# Minibinder design against the repressor SmtB

The target is the HTH-type transcriptional repressor SmtB from Alienimonas.

Target sequence: MEFLRAFANPIRLRLLGLLWSSGRDGSGEVCVCDLVTVLGVPQPTASRHLALLRDAGLATCRKDGAWCHYRLTEPGDAVHRRLLATLEAVAESDPQLAADAERLRYVGCGSSGRGDCR

Starting binder sequence: DEEEEREEKREKVLNNLDDLLEEILKNELGLSEEEIERVVRRVREILEGKSPYEILMYYINLFASGELYEFAKEVLEEEQ

The two are predicted to dock like this:
């Protein structure tokens, strides 16, 4: 149930959608800075929710100096796999999650580089 | 065309979450297959017309709230 509770928050669902989108279109990792920029929330808020996803086993963090890069954890069982398949369908159909993915593409992929996180 | 894709994704969400609900009802509440089908059918009726996001949030809140047992009890009593 802790796993399911990690999904039960609009900010965390948007974070999961962004990480899923990166796995489909990009490197599969997203810097916290880019996540903050797309979500429009304070970095401590995003970091707290990312920690909850990590503790629930939904995301993993790789540190590169002072930067944290997040990716989705590979599903370890059928429940995890079903939730990720559901996330895919929601991310492709929900206006908010689709807009998040489009913004992420602009910020991280193919853009003029990362000058700042807006 | 785009309406068909949205309906396909909605149905995919419903199917995945129905399977999850069935496993929980069976393994944690010990419901029979008939009872599970009645509960799942009721949930689908509640979610008629809902978006994939709304469906996901409904299921997650249902599972996370601790009220699944009471919800199932009410559904089974309605059909008597």
């Amino acid at each position: 149930m802790e796993f399911l509770r990690a999904f039960a928050n609009p900010i965390r669902l948007r974070l999961l959608g962004l990480l899923w989108s990166s796995g489909r279109d990009g490197s599969g990792e997203v810097c916290v800075c880019d996540l903050v920029t797309v979500l429009g929330v304070p970095q401590p808020t995003a970091s707290r929710h990312l920690a909850l996803l990590r503790d629930a086993g939904l995301a993993t963090c790789r540190k590169d100096g002072a930067w944290c890069h997040y990716r989705l954890t590979e599903p370890g069982d059928a429940v995890h796999r079903r939730l990720l398949a559901t996330l895919e369908a929601v991310a492709e159909s929900d206006p908010q999650l689709a807009a998040d993915a489009e913004r992420l593409r602009y910020v991280g992929c193919g853009s003029s580089g990362r000058g700042d996180c807006r | 065309d785009e309406e068909e894709e949205r309906e396909e994704k909605r149905e995919k969400v419903l199917n995945n979450l129905d399977d999850l609900l069935e496993e929980i009802l069976k393994n944690e509440l010990g419901l029979s297959e008939e009872e599970i089908e009645r509960v799942v059918r009721r949930v689908r009726e509640i979610l008629e017309g809902k978006s994939p996001y709304e469906i996901l949030m409904y299921y997650i809140n249902l599972f996370a709230s601790g009220e699944l047992y009471e919800f199932a009890k009410e559904v089974l009593e309605e059909e008597q």

All structures and effects on binding here are computed predictions, presumably reasonable but not measured.

## Step 1: N16→L, D19→G, I60→L

In the binder's first helix, N16 grazes target R82, A85 and T86, and D19 forms a salt bridge with R82. In its third helix, I60 lies against target L4, F7 and A8.

The predicted effect is strongly positive, and this design becomes the running best. L16 settles against all three of asparagine's neighbours and makes a backbone hydrogen bond to target R82. G19 gives up the salt bridge, while L60 keeps target F7 and A8. Better nonpolar packing at 16 may outweigh the lost charge pair, though no substitution is tested alone.

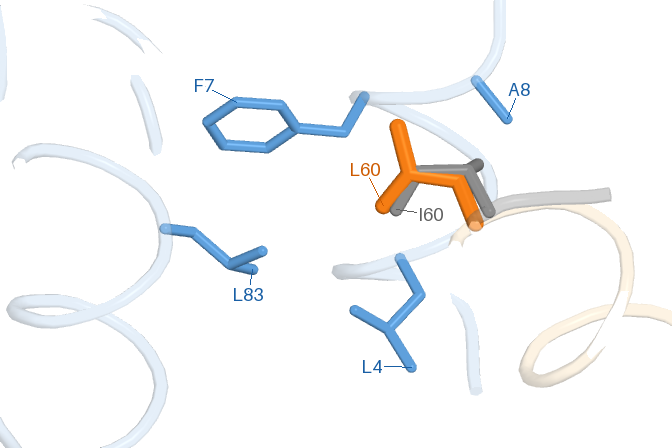
I60→L near target L4, F7, A8 and L83, with the old side chain gray, the new one orange and target residues blue. Throughout, dashed lines are the polar contacts of just the one model drawn; the discussion ignores those that don't recur across predictions.

## Step 2: L16→E, L20→F, L56→V

Binder L16 covers target R82, A85 and T86, L20 touches target V79, and L56, in the third helix, meets target L13, T86 and V90.

The variant scores far below the running best and is dropped. No reliable bound arrangement emerges. Adding a charge at 16 and shortening 56 could both weaken nonpolar packing.

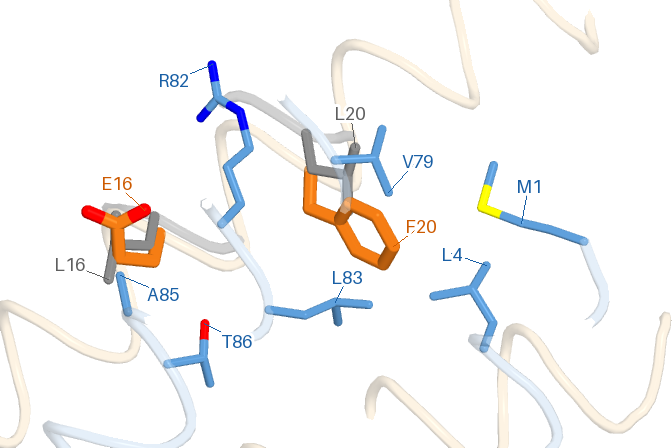
L16→E and L20→F with target V79, R82, L83, A85 and T86.

## Step 3: L20→I, L56→M

Binder L20 contacts only target V79, while L56 rests on target L13, T86 and V90.

These substitutions are expected to help, and both carry forward. I20 adds target R82 and L83, and the longer, flexible M56 also reaches target F7. Either or both may contribute by covering more hydrophobic surface.

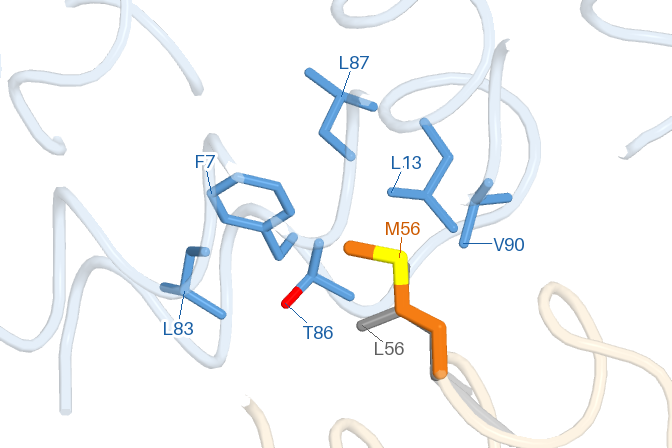
L56→M among target F7, L13, L83, T86, L87 and V90.

## Step 4: P52→R, Y53→D, M56→F

All three sit in the binder's third helix. P52 brushes target V90 and S93, Y53 lies on target L13, V90 and D94, and M56 contacts target F7, L13, T86 and V90.

The predicted effect is strongly negative, so the running best stands. The binder's placement becomes uncertain. Aspartate at 53 would remove a ring and put negative charge near target D94, a plausible cause that cannot be separated from the other changes.

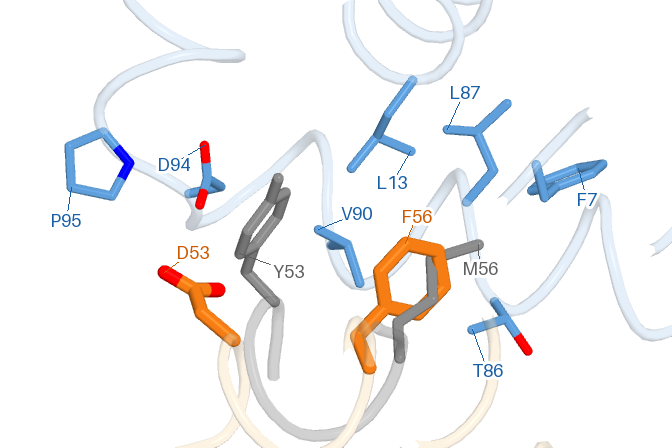
M56→F and Y53→D near target F7, L13, V90 and D94.

## Step 5: V13→M, M56→R

Binder V13, in the first helix, touches target T86. M56 occupies the patch formed by target F7, L13, T86 and V90.

The pair is expected to hurt badly and is discarded. No convincing complex is predicted, perhaps because arginine would bury a charge among mostly nonpolar side chains.

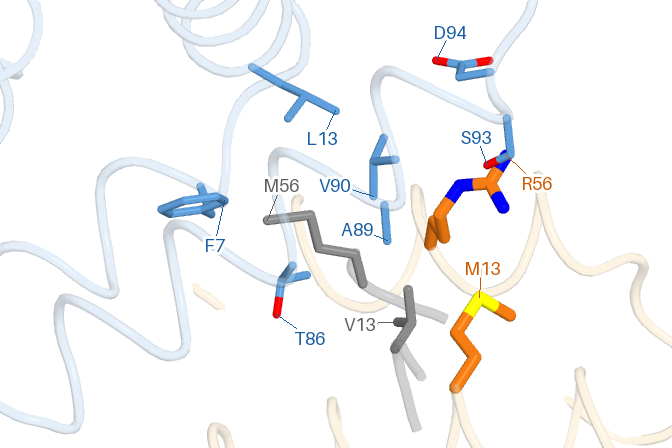
M56→R and V13→M near target F7, L13, T86, A89 and V90.

## Step 6: L16→H, P52→R, M57→L

Binder L16 lies across target R82, A85 and T86, and P52 skims target V90 and S93. M57, in the third helix, touches target P10 and L13.

This combination scores far below the running best. R52 gains hydrogen bonds to target S93 and the backbone of A89, but H16 retains only target A85 and L57 only target L13. The new polar bonds apparently do not make up for the lost packing.

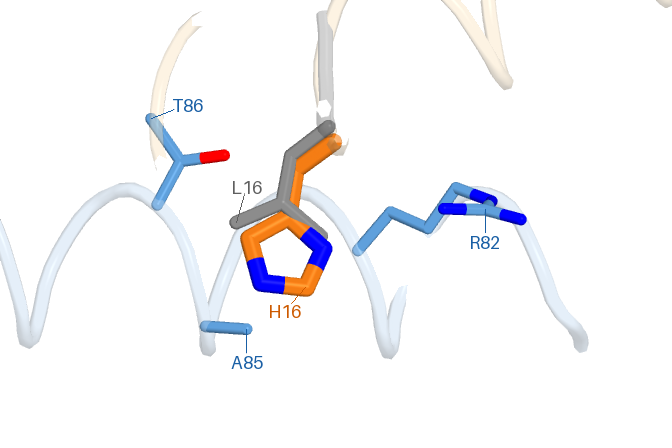
L16→H beside target R82, A85 and T86.

## Step 7: E23→L, Y53→F

Binder E23, in the first helix, has no consistent partner. Y53 contacts target L13, V90 and D94.

The predicted effect is neutral, and the running best is retained. L23 also finds no partner. F53 keeps target L13 and D94, adds P10, R14 and L97, and leaves V90, while first-helix contacts shift. Tyrosine's hydroxyl seems dispensable, and the extra neighbours bring no evident gain.

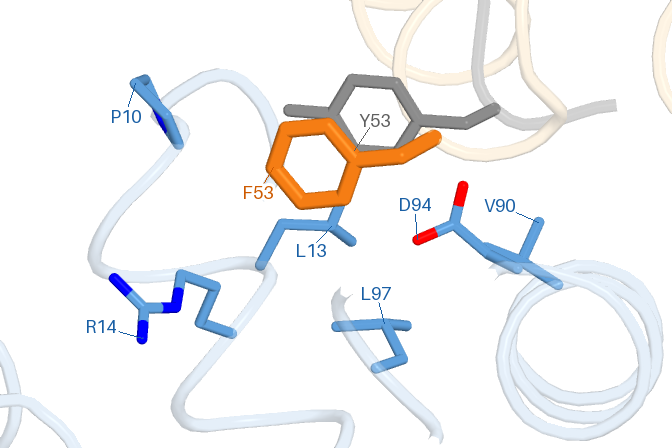
Y53→F with target P10, L13, R14, V90, D94 and L97.

## Step 8: K9→L, L16→Q, Y53→R

Binder K9, early in the first helix, touches target A89 and S93 and forms a salt bridge with E92. L16 covers target R82, A85 and T86, and Y53 meets target L13, V90 and D94.

The set is expected to hurt and is not kept. L9 preserves the packing but cannot form the salt bridge. Q16 hydrogen-bonds to target R82 but loses T86, and R53 pairs with target D94 but loses V90. Polar interactions may be poor replacements for nonpolar contact at these two sites.

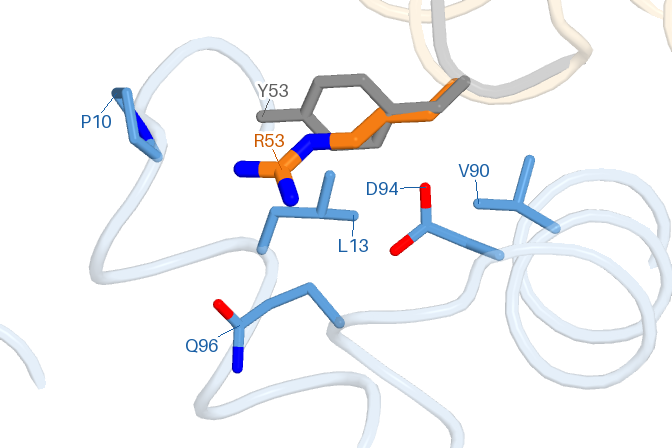
Y53→R near target L13, V90 and D94.

## Step 9: L17→A, E28→P, F63→M

In the binder's first helix, L17 rests on target T86 and E28 only grazes target M1. F63, in the third helix, touches target L4.

The design falls far below the running best in the predictions. M63 still meets target L4, but A17 hardly reaches T86, and binder L16 loses its hold on target R82. P28 has no stable contact. A cavity at 17 or a proline-distorted helix could explain the drop.

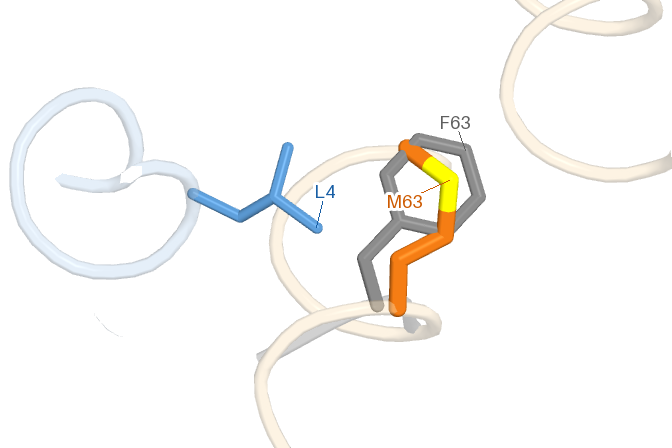
F63→M next to target L4.

## Step 10: I20→F, E28→L, Y53→A

Binder I20 contacts target V79, R82 and L83, E28 is at the fringe near target M1, and Y53 covers target L13, V90 and D94.

The predicted effect is negative, leaving the running best in place. F20 loses target R82, L28 finds no partner, and A53 keeps only target D94. Binder K9 also loses its salt bridge. Removing the ring at 53 probably uncovers useful hydrophobic surface.

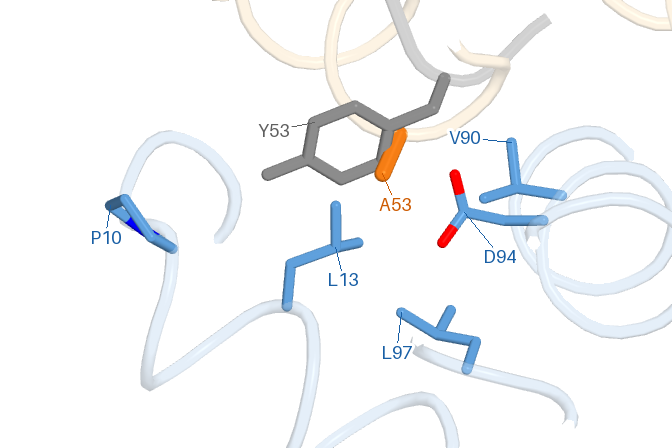
Y53→A with target P10, L13, V90, D94 and L97.

## Step 11: R6→Y, L17→M, M56→F

Binder R6, near the start of the first helix, makes no lasting contact. L17 touches target T86, and M56 touches target F7, L13, T86 and V90.

The variant scores above the running best and replaces it. Y6 stays off the target, M17 adds target L83, and F56 adds both L83 and L87, although binder L16 loses its backbone hydrogen bond. Fuller packing of the hydrophobic patch is the likely benefit. Since phenylalanine fits here, the trouble in step 4 probably involves P52→R or Y53→D.

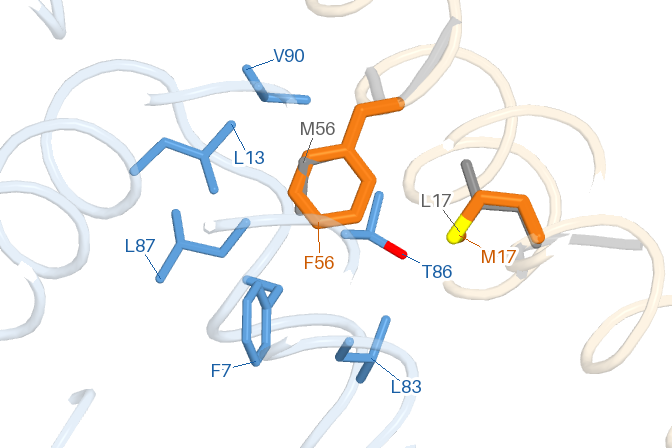
M56→F and L17→M against target F7, L13, L83, T86, L87 and V90.

## Step 12: E5→R, I24→L

Neither E5 nor I24, both in the binder's first helix, consistently touches the target.

The design scores about level with the running best and is not adopted. The new residues also stay clear of the target, which probably explains why even a charge reversal matters so little.

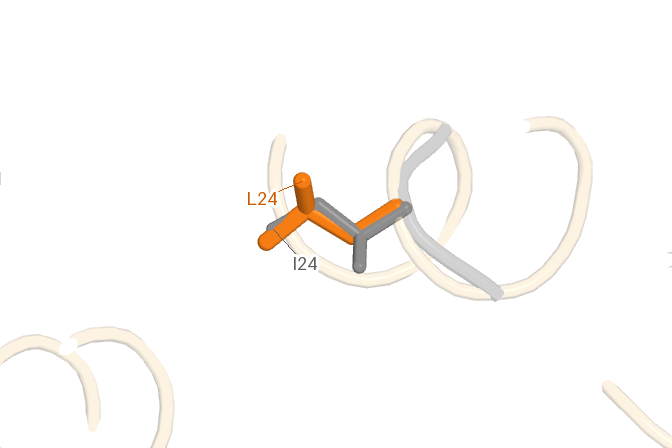
I24→L, with no target residue close enough to be drawn.

## Step 13: V13→A, E23→I, E48→P

Binder V13 contacts target T86. E23 and the loop residue E48 have no regular partners.

No appreciable effect is predicted, so the running best is unchanged. A13 nearly loses target T86, I23 picks up target V79, and P48 stays off the interface. These changes may each be minor, or may cancel.

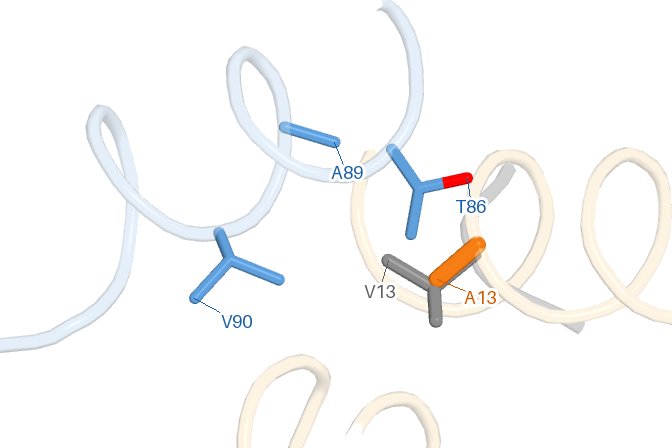
V13→A near target T86, A89 and V90.

## Step 14: Y53→L, F56→N, L60→F

Binder Y53 meets target L13, V90 and D94. F56 is nestled among target F7, L13, L83, T86, L87 and V90, and L60 lies on target F7 and A8.

Together these are expected to hurt severely, and they are dropped. The prediction finds no dependable binding position. Losing both rings, with a small polar residue at 56, probably undermines the hydrophobic centre, and F60 may add crowding.

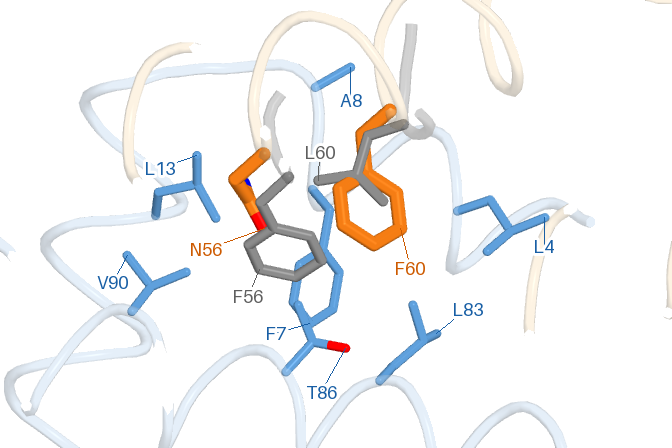
F56→N and L60→F near target F7, A8, L13, L83 and V90.

## Step 15: V13→T, M57→L, A64→G

Binder V13 touches target T86, and M57 stretches along target A8, N9, P10 and L13. A64, further along the third helix, touches target R5.

The result scores below the running best. T13 keeps its contact, but L57 retains only target A8, and G64 scarcely reaches target R5. Leucine may lack methionine's reach, and glycine may also loosen the helix.

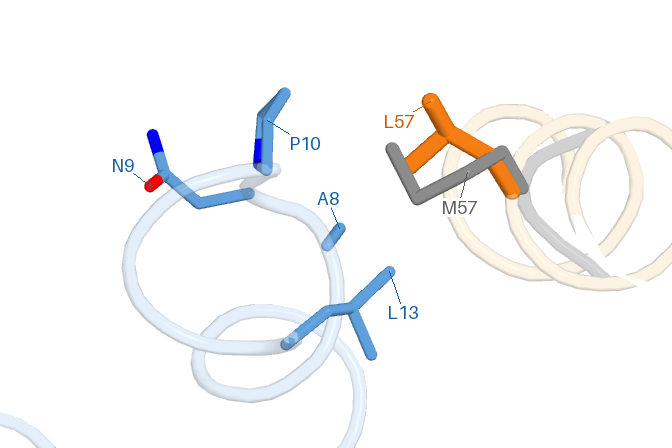
M57→L beside target A8, N9, P10 and L13.

## Step 16: L16→I, F56→N

Binder L16 lies on target R82, A85 and T86, while F56 fills the hydrophobic patch between target F7, L13, L83, T86, L87 and V90.

The predicted effect is negative, and neither substitution is kept. I16 has the same neighbours as leucine. N56 hydrogen-bonds to target T86 and touches V90 but abandons the rest of the patch, making it the likelier cause.

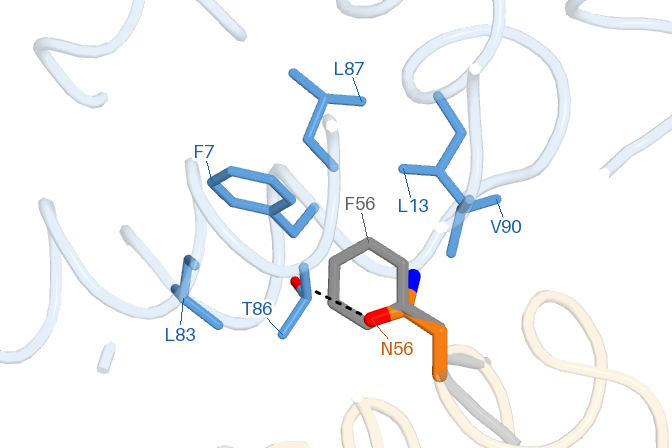
F56→N among target F7, L13, L83, T86, L87 and V90.

## Step 17: G19→A, F56→E, F63→Y

Binder G19 just brushes target R82, F56 sits in the hydrophobic patch, and F63 contacts target L4.

This variant scores far below the running best, with no well-defined bound arrangement. The cost of burying glutamate at 56 is the most plausible reason, echoing arginine in step 5.

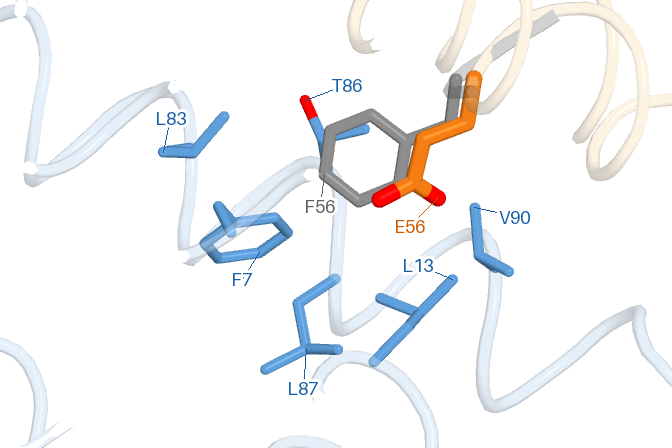
F56→E with target F7, L13, L83, T86, L87 and V90.

## Step 18: E23→Q, L60→I

Binder E23 has no steady partner, and L60 rests on target F7 and A8.

The pair is expected to hurt and is set aside. Q23 grazes target V79, I60 keeps both of leucine's neighbours, and binder M57 loses target N9. These small shifts do not clearly explain the result, though isoleucine's branching near the backbone may fit less well.

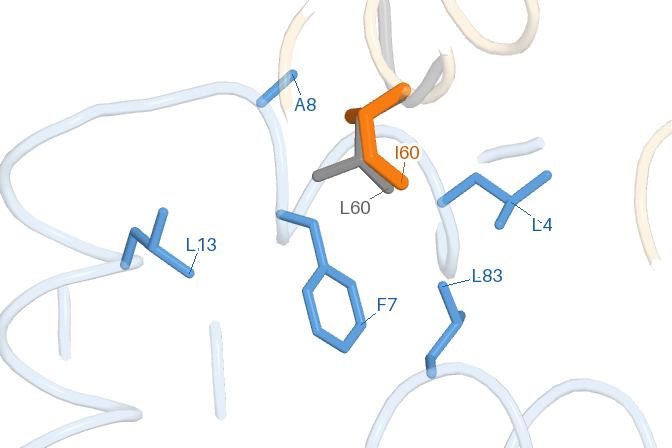
L60→I near target L4, F7, A8, L13 and L83.

## The final design

The best design overall comes from step 11. It scores far above the start, has a confidently predicted interface, and carries R6→Y, N16→L, L17→M, D19→G, L20→I, L56→F and I60→L.

Final binder sequence: DEEEEYEEKREKVLNLMDGILEEILKNELGLSEEEIERVVRRVREILEGKSPYEIFMYYLNLFASGELYEFAKEVLEEEQ

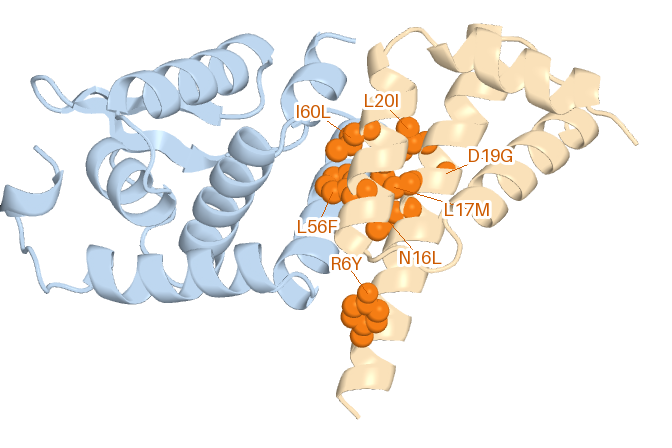
The final complex, with the target pale blue, the binder pale orange and side chains that differ from the start as orange spheres.

## What the target wants from a binder

The predictions favor a largely nonpolar face built from the binder's first and third helices, though every step combines substitutions, so individual preferences remain inferences. At the centre, position 56 suits a large hydrophobic side chain, with phenylalanine reaching target F7, L13, L83, T86, L87 and V90. Around it, the favored residues are an aromatic at 53 near target L13 and D94, methionine at 57 along target A8 to P10, and leucine at 60 on target F7 and A8. Binder F63 and A64 extend this face to target L4 and R5.

On the first helix, the predictions favor L16, M17 and I20 against the target stretch from R82 to T86, with binder V13 alongside and K9 paired with target E92. Binder positions 5, 23, 24 and 48 appear tolerant.

The changes to avoid are charged or polar residues at 56 and 16, loss of the ring at 53, and trimming residues such as 17 and 64. In these models, new hydrogen bonds and salt bridges do not compensate for lost hydrophobic packing.